An antibody Fv against a ribosome-associated heat shock protein from Thermotogota

The binder covered a sheet surface near the C-terminus of its target, a Thermotogota heat shock protein implicated in recycling the 50S ribosomal subunit. There, exposed leucine and isoleucine side chains lay among charged ones, and a strand with accessible backbone led toward an acidic tail. All structures, and all verdicts on whether binding rose, fell or held steady, came from computation rather than measurement.

Target sequence: MRLDKFLKTNRIIKRRTVAQEVAKAGLVKKDGRILKPSYEVKPGDILEVSYGRRTLKILVTDDMKYQILEERFRGDEDEESN

Starting Fv: VH: QVQLQESGPGLVKPSETLSLTCTVSGGSISSSSYSWGWIRQPPGKGLEWIGSIFYSGTAYYNPSLKSRVTISVDTSKNQFSLKMNSMTAADTAVYYCARGGPLGTGSGGWRSSNLFAYWGQGTLVTVSS VL: QSALTQPPSVSGAPGQRVAISCTGSSANIGSNSYVHWYQQLPRTAPKLLIYGNSNRASGVPDRFSGSQSGTSASLVITGLQPEDEADYFCQSFDYSNVEAVFGTGTKVTVL

Structure prediction before any mutation:
Amino acid sequence: MRLDKFLKTNRIIKRRTVAQEVAKAGLVKKDGRILKPSYEVKPGDILEVSYGRRTLKILVTDDMKYQILEERFRGDEDEESN
Amino acid sequence: QVQLQESGPGLVKPSETLSLTCTVSGGSISSSSYSWGWIRQPPGKGLEWIGSIFYSGTAYYNPSLKSRVTISVDTSKNQFSLKMNSMTAADTAVYYCARGGPLGTGSGGWRSSNLFAYWGQGTLVTVSS
Amino acid sequence: QSALTQPPSVSGAPGQRVAISCTGSSANIGSNSYVHWYQQLPRTAPKLLIYGNSNRASGVPDRFSGSQSGTSASLVITGLQPEDEADYFCQSFDYSNVEAVFGTGTKVTVL
């Protein structure tokens, strides 16, 4: 499954054209390497997706869905700590 | 308030399979926010992560143990389990179950499935011939 | 076997400052993986102390602090108290190997 389709199908990014733009902008990575929109997603991949203030690190599952390993919103990092 | 409790045999013979269960109470195992982990500690030594599972059945494992470990979830019983094959004396340890994930509702923009904030009391498993 | 490196022991008198280093690699701490710290009192389960490099867990005194830089992290205890005598473990995650990695552990002794 293409990366842009995977992101849209799993509702990580609502619109497929936006998913393509996000990947082209270098905001989707695997092992620190930028992925093209046409990248073939595989089960077991760990993907890092940055869009807006949201950063996700996800594990791709055998059914081409995902589990969140880490989710973070930029600007919220230390507000709970005190 | 979530609580975790390990159960299973305290003694296992060499070459046999360890089977442990963690019962979760005060909260549901069926949540996409949390992962469910097994960590062990040989007496007088450090912590070793064995593996974790999401309630969907997706698991990930310590690469050095992966060939002989299976973690499973039973959502109807609010439990998750560990099986470890081919036990040896080196596997003698306290075995903990733990919940990974956010500290509570509304965790100010920070979440990780590998943050273990809740632990069971641990159960000693001795491998002895 | 993967592990983050910690000193085996540190010691200090009551009221003093101790620091515990946690050294990883580019695959874990150096890849912006967060560092968490656990306190383990004798014969008890580990207890979360610091999460996300520097955030104190609920009920943890502010004499405990954490930091991260490069491939390393540090836990600092100021105003050392007798009840701080325990084992301390750092923990991070290796996203390349899909592995939670604990530190080797540090025994803190209060003199």
């Amino acid at each position: 499954m293409r990366l842009d389709k995977f992101l849209k199908t799993n509702r990580i990014i609502k619109r497929r054209t936006v998913a393509q733009e996000v990947a082209k902008a270098g905001l989707v990575k695997k092992d620190g390497r930028i992925l093209k929109p046409s990248y073939e997603v595989k089960p077991g991949d760990i993907l890092e997706v940055s869009y807006g203030r949201r950063t996700l690190k996800i594990l791709v599952t055998d059914d081409m869905k995902y589990q969140i390993l880490e989710e973070r919103f930029r600007g919220d990092e230390d507000e709970e700590s005190n | 308030q979530v609580q975790l409790q390990e159960s299973g045999p305290g003694l296992v013979k060499p070459s046999e399979t360890l089977s442990l269960t963690c019962t979760v109470s005060g909260g549901s195992i069926s949540s996409s926010s949390y992962s469910w982990g097994w960590i062990r500690q040989p007496p007088g030594k450090g912590l070793e992560w064995i593996g974790s599972i999401f309630y969907s059945g997706t698991a990930y494992y310590n690469p050095s143990l992966k060939s002989r470990v299976t973690i499973s979830v039973d959502t109807s019983k609010n439990q998750f389990s560990l099986k470890m094959n081919s036990m040896t004396a080196a596997d003698t340890a306290v075995y903990y179950c733990a919940r990974g994930g956010p500290l509570g509702t509304g965790s100010g923009g920070w979440r990780s499935s590998n943050l273990f904030a809740y632990w069971g009391q641990g159960t000693l498993v001795t491998v002895s011939s | 076997q993967s592990a983050l490196t910690q000193p085996p022991s540190v010691s200090g008198a009551p009221g003093q400052r101790v620091a515990i280093s946690c050294t990883g690699s580019s695959a874990n701490i150096g890849s912006n993986s967060y560092v968490h710290w656990y306190q383990q009192l004798p014969r008890t389960a580990p207890k979360l102390l610091i999460y996300g490099n520097s955030n104190r867990a609920s009920g943890v005194p502010d004499r405990f602090s954490g930091s991260q830089s490069g491939t390393s992290a540090s836990l600092v205890i100021t105003g050392l108290q007798p009840e701080d005598e325990a084992d301390y473990f750092c923990q991070s995650f290796d996203y390349s190997n899909v592995e939670a990695v604990f530190g080797t552990g540090t025994k803190v002794t209060v003199l």

Numbering is sequential along each chain. Binder residues are marked VH or VL, and unmarked residues belong to the target.

In the starting design, which served as the first lead, CDR-H3 paired with the target's backbone through VH Gly109, Arg111 and Ser113, which hydrogen-bonded to Phe73, Glu71 and Leu69 respectively. VH Phe54 in CDR-H2 and VL Tyr95 in CDR-L3 also rested against Leu69.

Trial 1 combined VH Ser112→Thr/Ser113→Gly with VL Tyr34→Arg and was predicted to bind far worse. VH Ser113 had bonded to the backbone of Ile68 and Leu69, while VL Tyr34, in CDR-L1, had lain against Glu70 and Arg72. Glycine may have loosened the strand pairing, but no reliable complex emerged to show this.

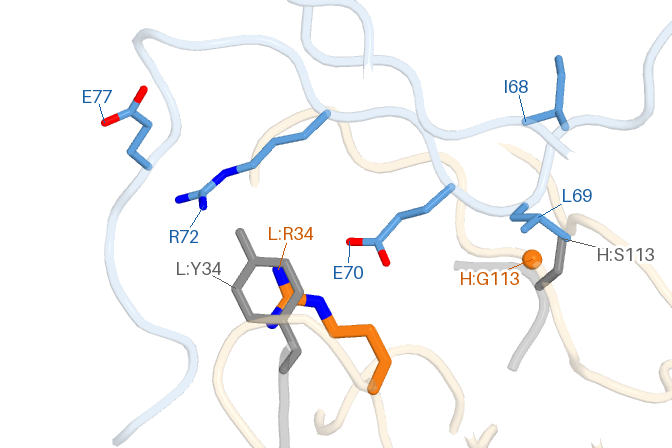
VH Ser113→Gly and VL Tyr34→Arg near Leu69, Glu70 and Arg72, with old side chains gray, new ones orange and target residues blue. The close-ups each come from a single predicted structure, whose polar contacts are dashed; the description keeps to bonds found in a majority of the models.

In trial 2, VH Phe54→Tyr/Ser112→Gln was also predicted to bind far worse. VH Phe54 had packed against Gln67 and Leu69, and VH Ser112 had grazed Leu69 and Glu70. Either larger side chain might have crowded the strand, although the variant could not be placed with confidence.

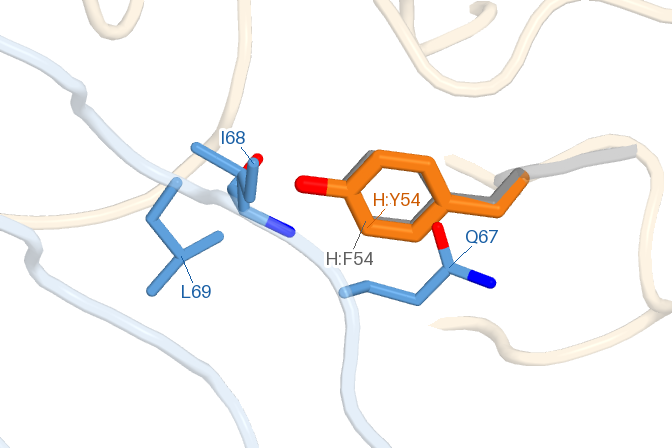
VH Phe54→Tyr near Gln67, Ile68 and Leu69, with the variant laid onto the earlier pose.

Trial 3, VH Trp110→Phe/Ser113→Val, was predicted to bind better and became the current lead. Both rings at VH 110 only brushed Glu71. VH Val113 gave up serine's hydrogen bond to Ile68 but kept the backbone bond and packing with Leu69. Valine favors strand conformations and suits a leucine neighbor, which may have outweighed the loss.

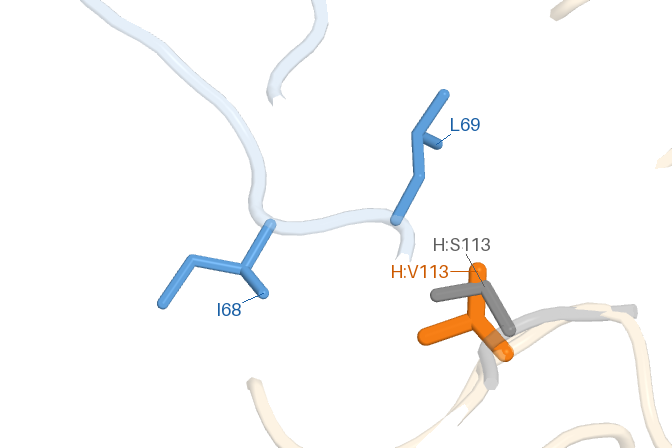
VH Ser113→Val beside Ile68 and Leu69.

With VL Tyr34→Arg/Val98→Lys, trial 4 was predicted to bind better still, and both mutations were kept. VL Arg34 traded tyrosine's contacts for a salt bridge to Glu77, despite lying near the like-charged Arg72. VL Lys98 retained valine's packing on Ile46, extended it to Gly44 and Leu59, and hydrogen-bonded to the Gly44 backbone. Long basic side chains seemed to suit both margins of the site.

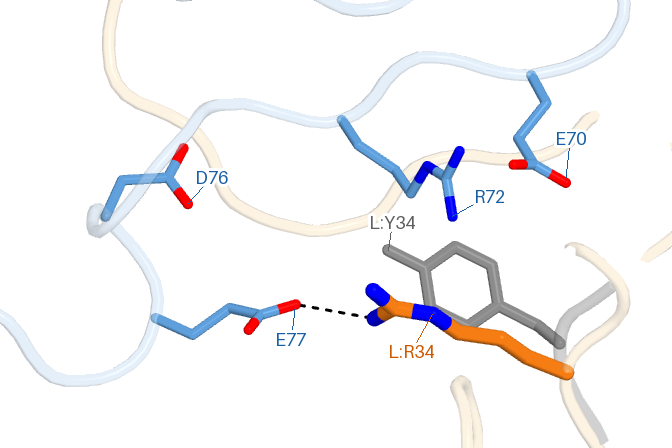
VL Tyr34→Arg among Glu70, Arg72, Asp76 and Glu77.

Trial 5 introduced VL Asn32→Arg/Ala57→Pro and was predicted to bind about as well as the current lead, which stayed in place. The hydrogen bond from VL 32 to Lys57 used the binder's backbone and survived the exchange. VL 57, in CDR-L2, made no lasting contact in either form.

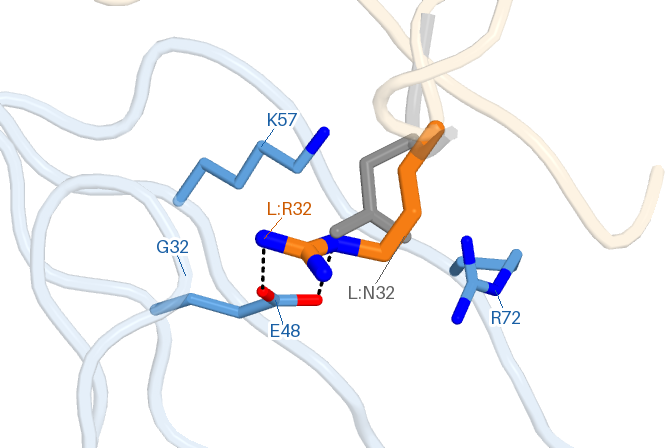
VL Asn32→Arg near Gly32, Glu48, Lys57 and Arg72.

VH Phe54→Tyr/Gly109→Tyr with VL Tyr95→Ser, in trial 6, was predicted to bind far worse. VL Tyr95 had packed against Ile46, Lys57 and Leu69 while hydrogen-bonding to Glu70, a span too great for serine. Without a dependable model, that loss could not be separated from the added bulk in VH.

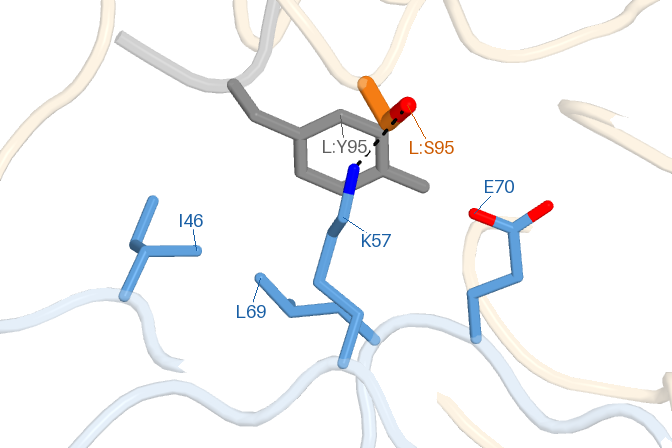
VL Tyr95→Ser near Ile46, Lys57, Leu69 and Glu70.

Trial 7 paired VH Leu103→Met/Ser107→Gln with VL Ser33→Thr. It was predicted to bind far worse. The binder shifted, and none of the new residues held a contact. Since VH Leu103 had packed on Ile68 and the serines had contributed little, losing the branched leucine was a plausible cause.

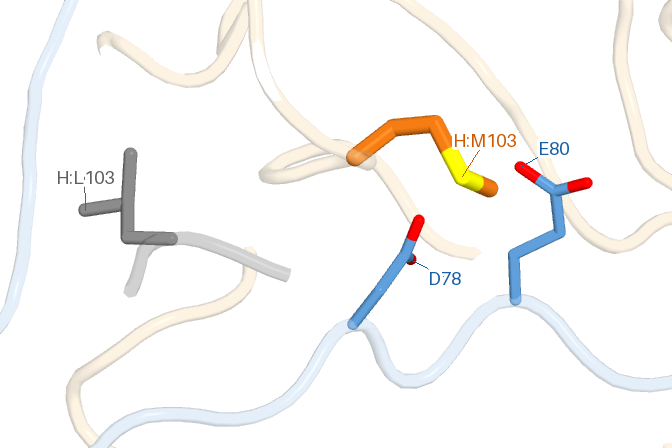
VH Leu103→Met near Asp78 and Glu80, with the old binder laid onto the new pose.

Trial 8, VH Phe110→Trp with VL Ser96→Gly, left predicted binding essentially unchanged and was not adopted. VH Phe110 by then packed against Glu70 and Arg72, and tryptophan did likewise while adding a hydrogen bond to Glu70. VL Gly96 lost serine's bond to Asp31. The effects may have cancelled, or both may have been small.

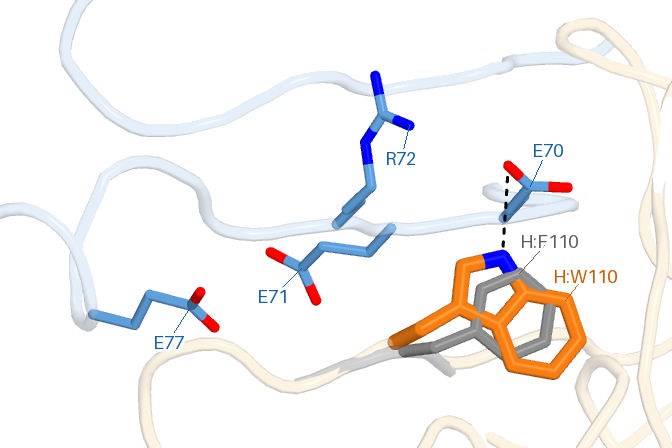
VH Phe110→Trp near Glu70, Glu71, Arg72 and Glu77.

In trial 9, VH Gly109→Leu/Arg111→Ser with VL Ser33→Thr/Tyr95→Phe was predicted to bind far worse. VL Phe95 lacked the hydroxyl for bonding to Glu70, and both VH mutations altered the segment running along Glu71 to Phe73. No trustworthy complex was obtained, so the cause remained open.

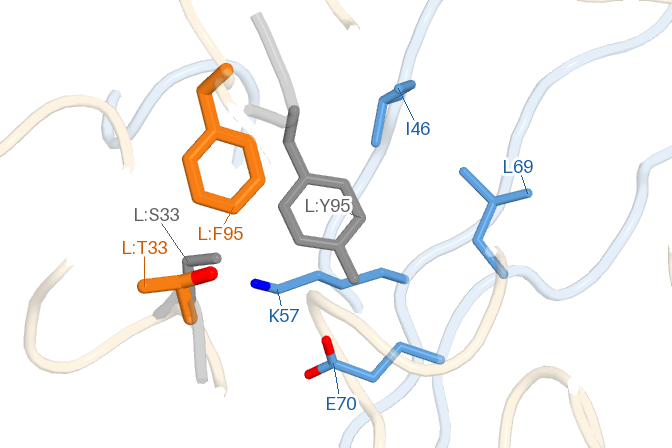
VL Tyr95→Phe and Ser33→Thr near Ile46, Lys57, Leu69 and Glu70, with the variant laid onto the earlier pose.

Trial 10 brought VH Gly106→Ser/Leu115→Val together with VL Ala100→Leu and was predicted to bind better, becoming the current lead. None of these positions touched the target consistently before or after, and VL Lys98 lost its packing on Leu59. The contacts did not explain the gain, which may have arisen within the CDR3 loops themselves.

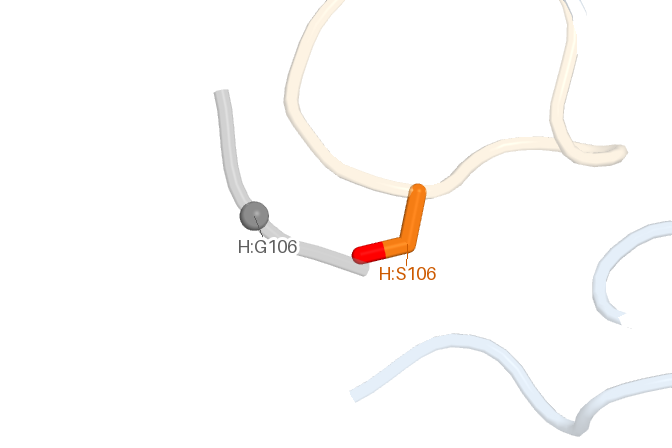
VH Gly106→Ser, with the old binder laid onto the new pose and no target residue close enough to draw.

The variant in trial 11, VH Ser106→Asn/Gly109→Leu/Arg111→Pro, was predicted to bind far worse. The backbone bonds from VH 109 to Phe73 and VH 111 to Glu71 vanished, as did the salt bridge to Glu71, and the binder moved. Proline has no amide hydrogen and restricts the backbone, so it probably disrupted the pairing.

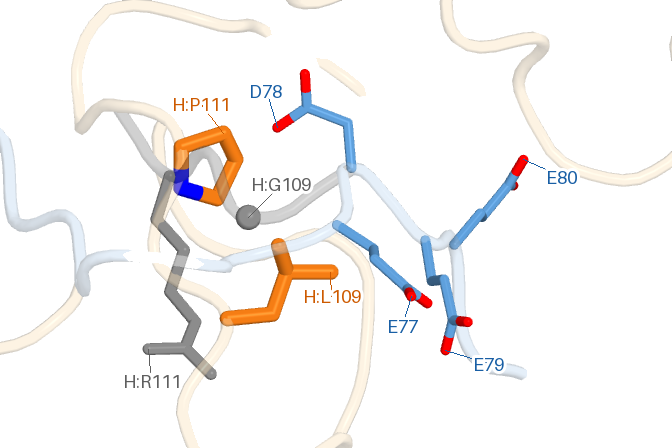
VH Gly109→Leu/Arg111→Pro near Glu77, Asp78, Glu79 and Glu80, with the old binder laid onto the new pose.

Trial 12 joined VH Ser32→Gly/Phe110→Ile/Ser112→Thr to VL Tyr95→Leu and was predicted to bind far worse. The Fv sat differently, and VH 32, in CDR-H1, lost its backbone bond to Gln67. VH Ile110 preserved its packing. VL Leu95 still met Ile46 and Leu69 but not Lys57 or Glu70, suggesting that hydrophobicity supplied only part of tyrosine's role.

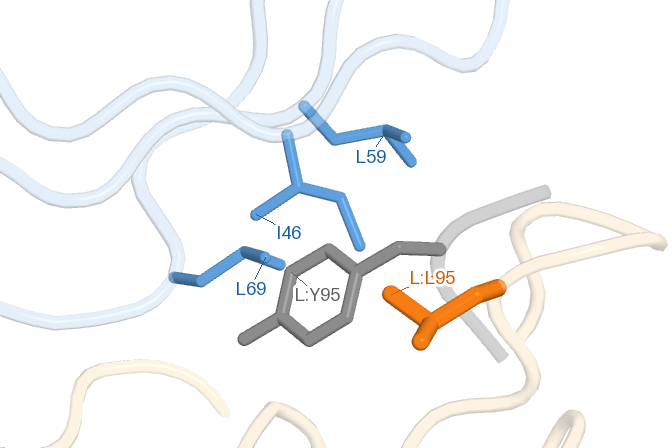
VL Tyr95→Leu near Ile46, Leu59 and Leu69, with the old binder laid onto the new pose.

For trial 13 the mutations were VH Phe54→Ser and VL Ser33→Leu/Arg34→Gln/Tyr95→Gln, and the variant was predicted to bind far worse. VL Leu33 and Gln95 contacted Lys57, but VL Gln34 lost the Glu77 salt bridge. Leu69 lost both aromatic partners and, as the binder shifted, its backbone bond to VH Val113. Polar replacements appeared ill suited to covering this leucine.

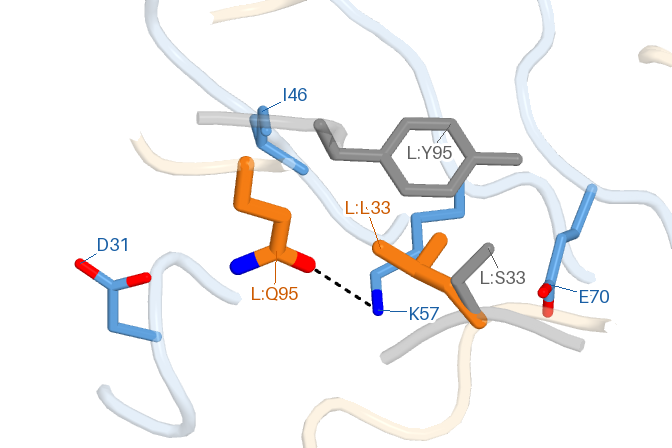
VL Tyr95→Gln and Ser33→Leu near Asp31, Ile46, Lys57 and Glu70, with the old binder laid onto the new pose.

Trial 14, VH Gly108→His/Gly109→Asp, was predicted to bind neither better nor worse and was set aside. VH His108 stayed clear of the target, and VH Asp109 only skimmed it, losing the backbone bond to Phe73. The salt bridge from VH Arg111 to Glu71 also disappeared, while VH Tyr60 gained packing on Leu69. Glycine was apparently not essential at either position.

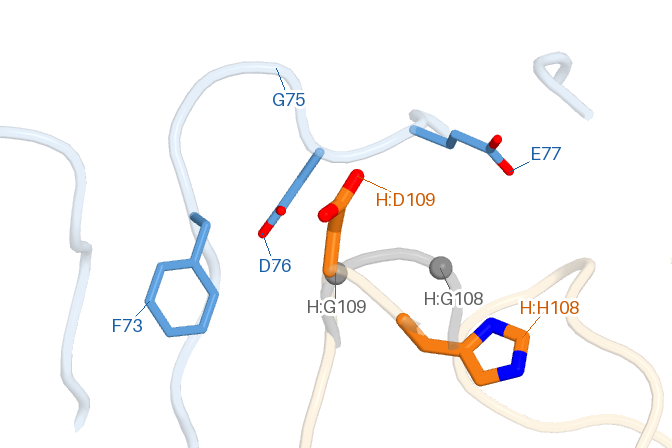
VH Gly109→Asp and Gly108→His near Phe73, Gly75, Asp76 and Glu77.

VH Ser32→Ala with VL Ser33→Thr/Phe93→Tyr, in trial 15, was predicted to bind much like the current lead and was not retained. VH Ala32 let go of Gln67, but VH Ser56 and Thr58 engaged it instead, perhaps compensating. The VL replacements made little or no contact. This tolerance made VL Thr33 a less likely cause of the losses in trials 7 and 9.

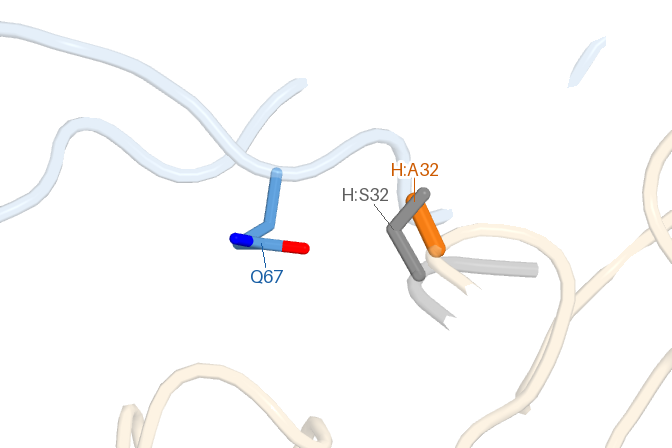
VH Ser32→Ala beside Gln67.

Trial 16 made VH Phe110→Asn/Arg111→Tyr, which was predicted to bind far worse. VH Asn110 kept contact with Arg72 and bonded to the Phe73 backbone but no longer packed on Glu70. VH Tyr111 preserved the backbone bond to Glu71 without the salt bridge. Because that bridge had been lost harmlessly in trials 14 and 15, the missing ring at VH 110 or the reshaped loop may have mattered more.

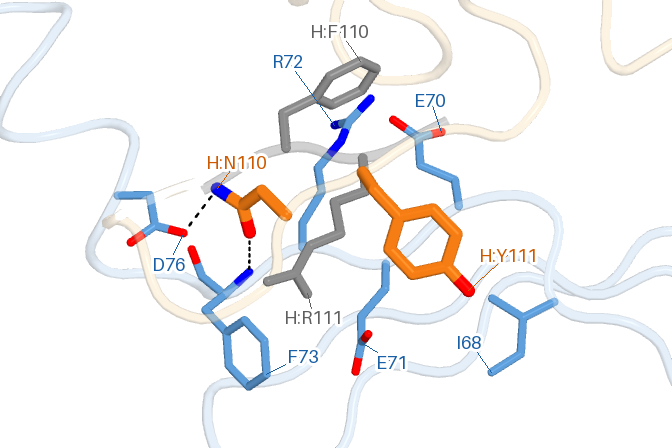
VH Phe110→Asn/Arg111→Tyr near Glu70, Glu71, Arg72 and Phe73.

In trial 17, VH Ser32→Asn/Phe54→Tyr with VL Ser31→Ala/Arg34→Tyr was predicted to bind far worse. VL Tyr34 recovered its original contacts at the expense of the Glu77 salt bridge, and VL Ala31 made a backbone bond to Lys57. However, VH Asn32 only grazed Gln67, VH Tyr54 missed Leu69, and the displaced binder lost the packing of VH Phe110. The damage seemed to be spread across the interface.

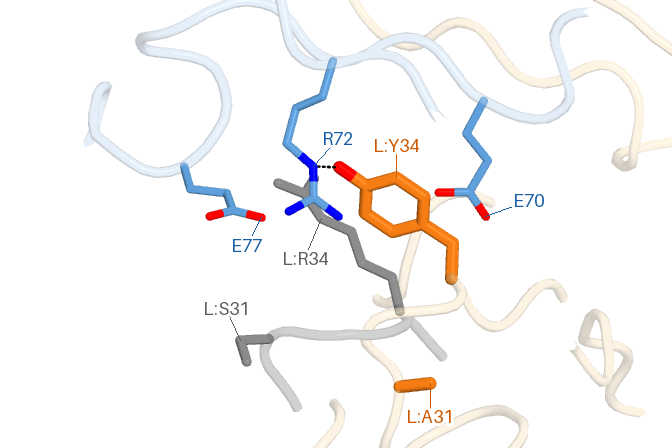
VL Arg34→Tyr and Ser31→Ala near Glu70, Arg72 and Glu77.

Trial 18 combined VH Thr105→Gly with VL Asn28→Leu/Ser31→Ile/Asn32→Arg and was predicted to bind better, so all four were carried forward. VH Gly105 came lightly against Glu71 and Phe73, VL Ile31 brushed Glu80 instead of Arg72, and VL Leu28 made no contact. VL Arg32 kept the backbone bond to Lys57, while VH Arg111 exchanged its salt bridge for packing on Glu71. These modest changes did not clearly account for the gain.

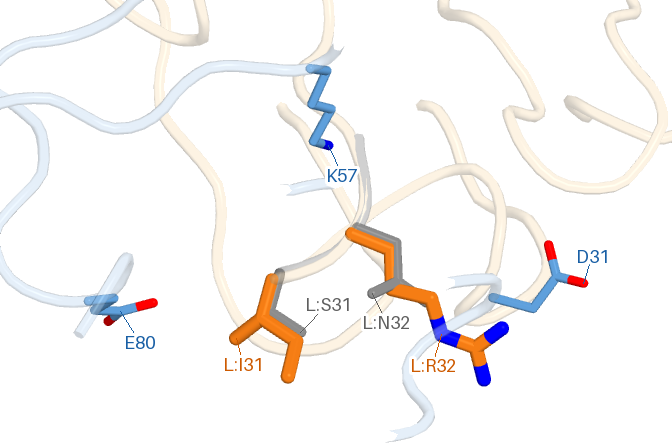
VL Asn32→Arg and Ser31→Ile near Asp31, Lys57 and Glu80.

This variant was the best overall. It accumulated the mutations of trials 3, 4, 10 and 18, had a confidently modelled interface, and was predicted to bind far better than the starting Fv.

Final Fv: VH: QVQLQESGPGLVKPSETLSLTCTVSGGSISSSSYSWGWIRQPPGKGLEWIGSIFYSGTAYYNPSLKSRVTISVDTSKNQFSLKMNSMTAADTAVYYCARGGPLGGSSGGFRSVNVFAYWGQGTLVTVSS VL: QSALTQPPSVSGAPGQRVAISCTGSSALIGIRSRVHWYQQLPRTAPKLLIYGNSNRASGVPDRFSGSQSGTSASLVITGLQPEDEADYFCQSFDYSNKELVFGTGTKVTVL

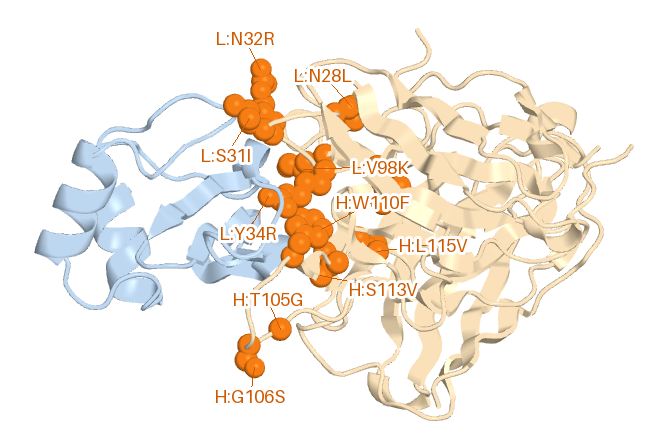
The final complex, with the target pale blue, the binder pale orange and side chains that differ from the start as orange spheres.

Taken together, the predictions favored a CDR-H3 that paired with the target's backbone at Leu69, Glu71 and Phe73, with valine at VH 113, arginine at VH 111 and an aromatic ring at VH 110 against Glu70 and Arg72. They favored hydrophobic cover for Leu69 and its neighbors: phenylalanine at VH 54, leucine at VH 103 against Ile68, and tyrosine at VL 95, whose ring also met Ile46 and Lys57 while its hydroxyl reached Glu70. At the margins they favored long basic side chains, with VL Arg34 facing Glu77 and VL Lys98 lying across Ile46 to Gly44.

Since mutations always came in groups, these preferences were inferences. Even so, every variant that replaced VH Phe54, Leu103, Arg111 or Ser112, or VL Tyr95, was predicted to bind far worse, as was every one that removed VL Arg34 or put leucine or tyrosine at VH 109. The predictions therefore favored leaving those positions alone, keeping proline out of the paired strand, and seeking gains in the surrounding loop residues.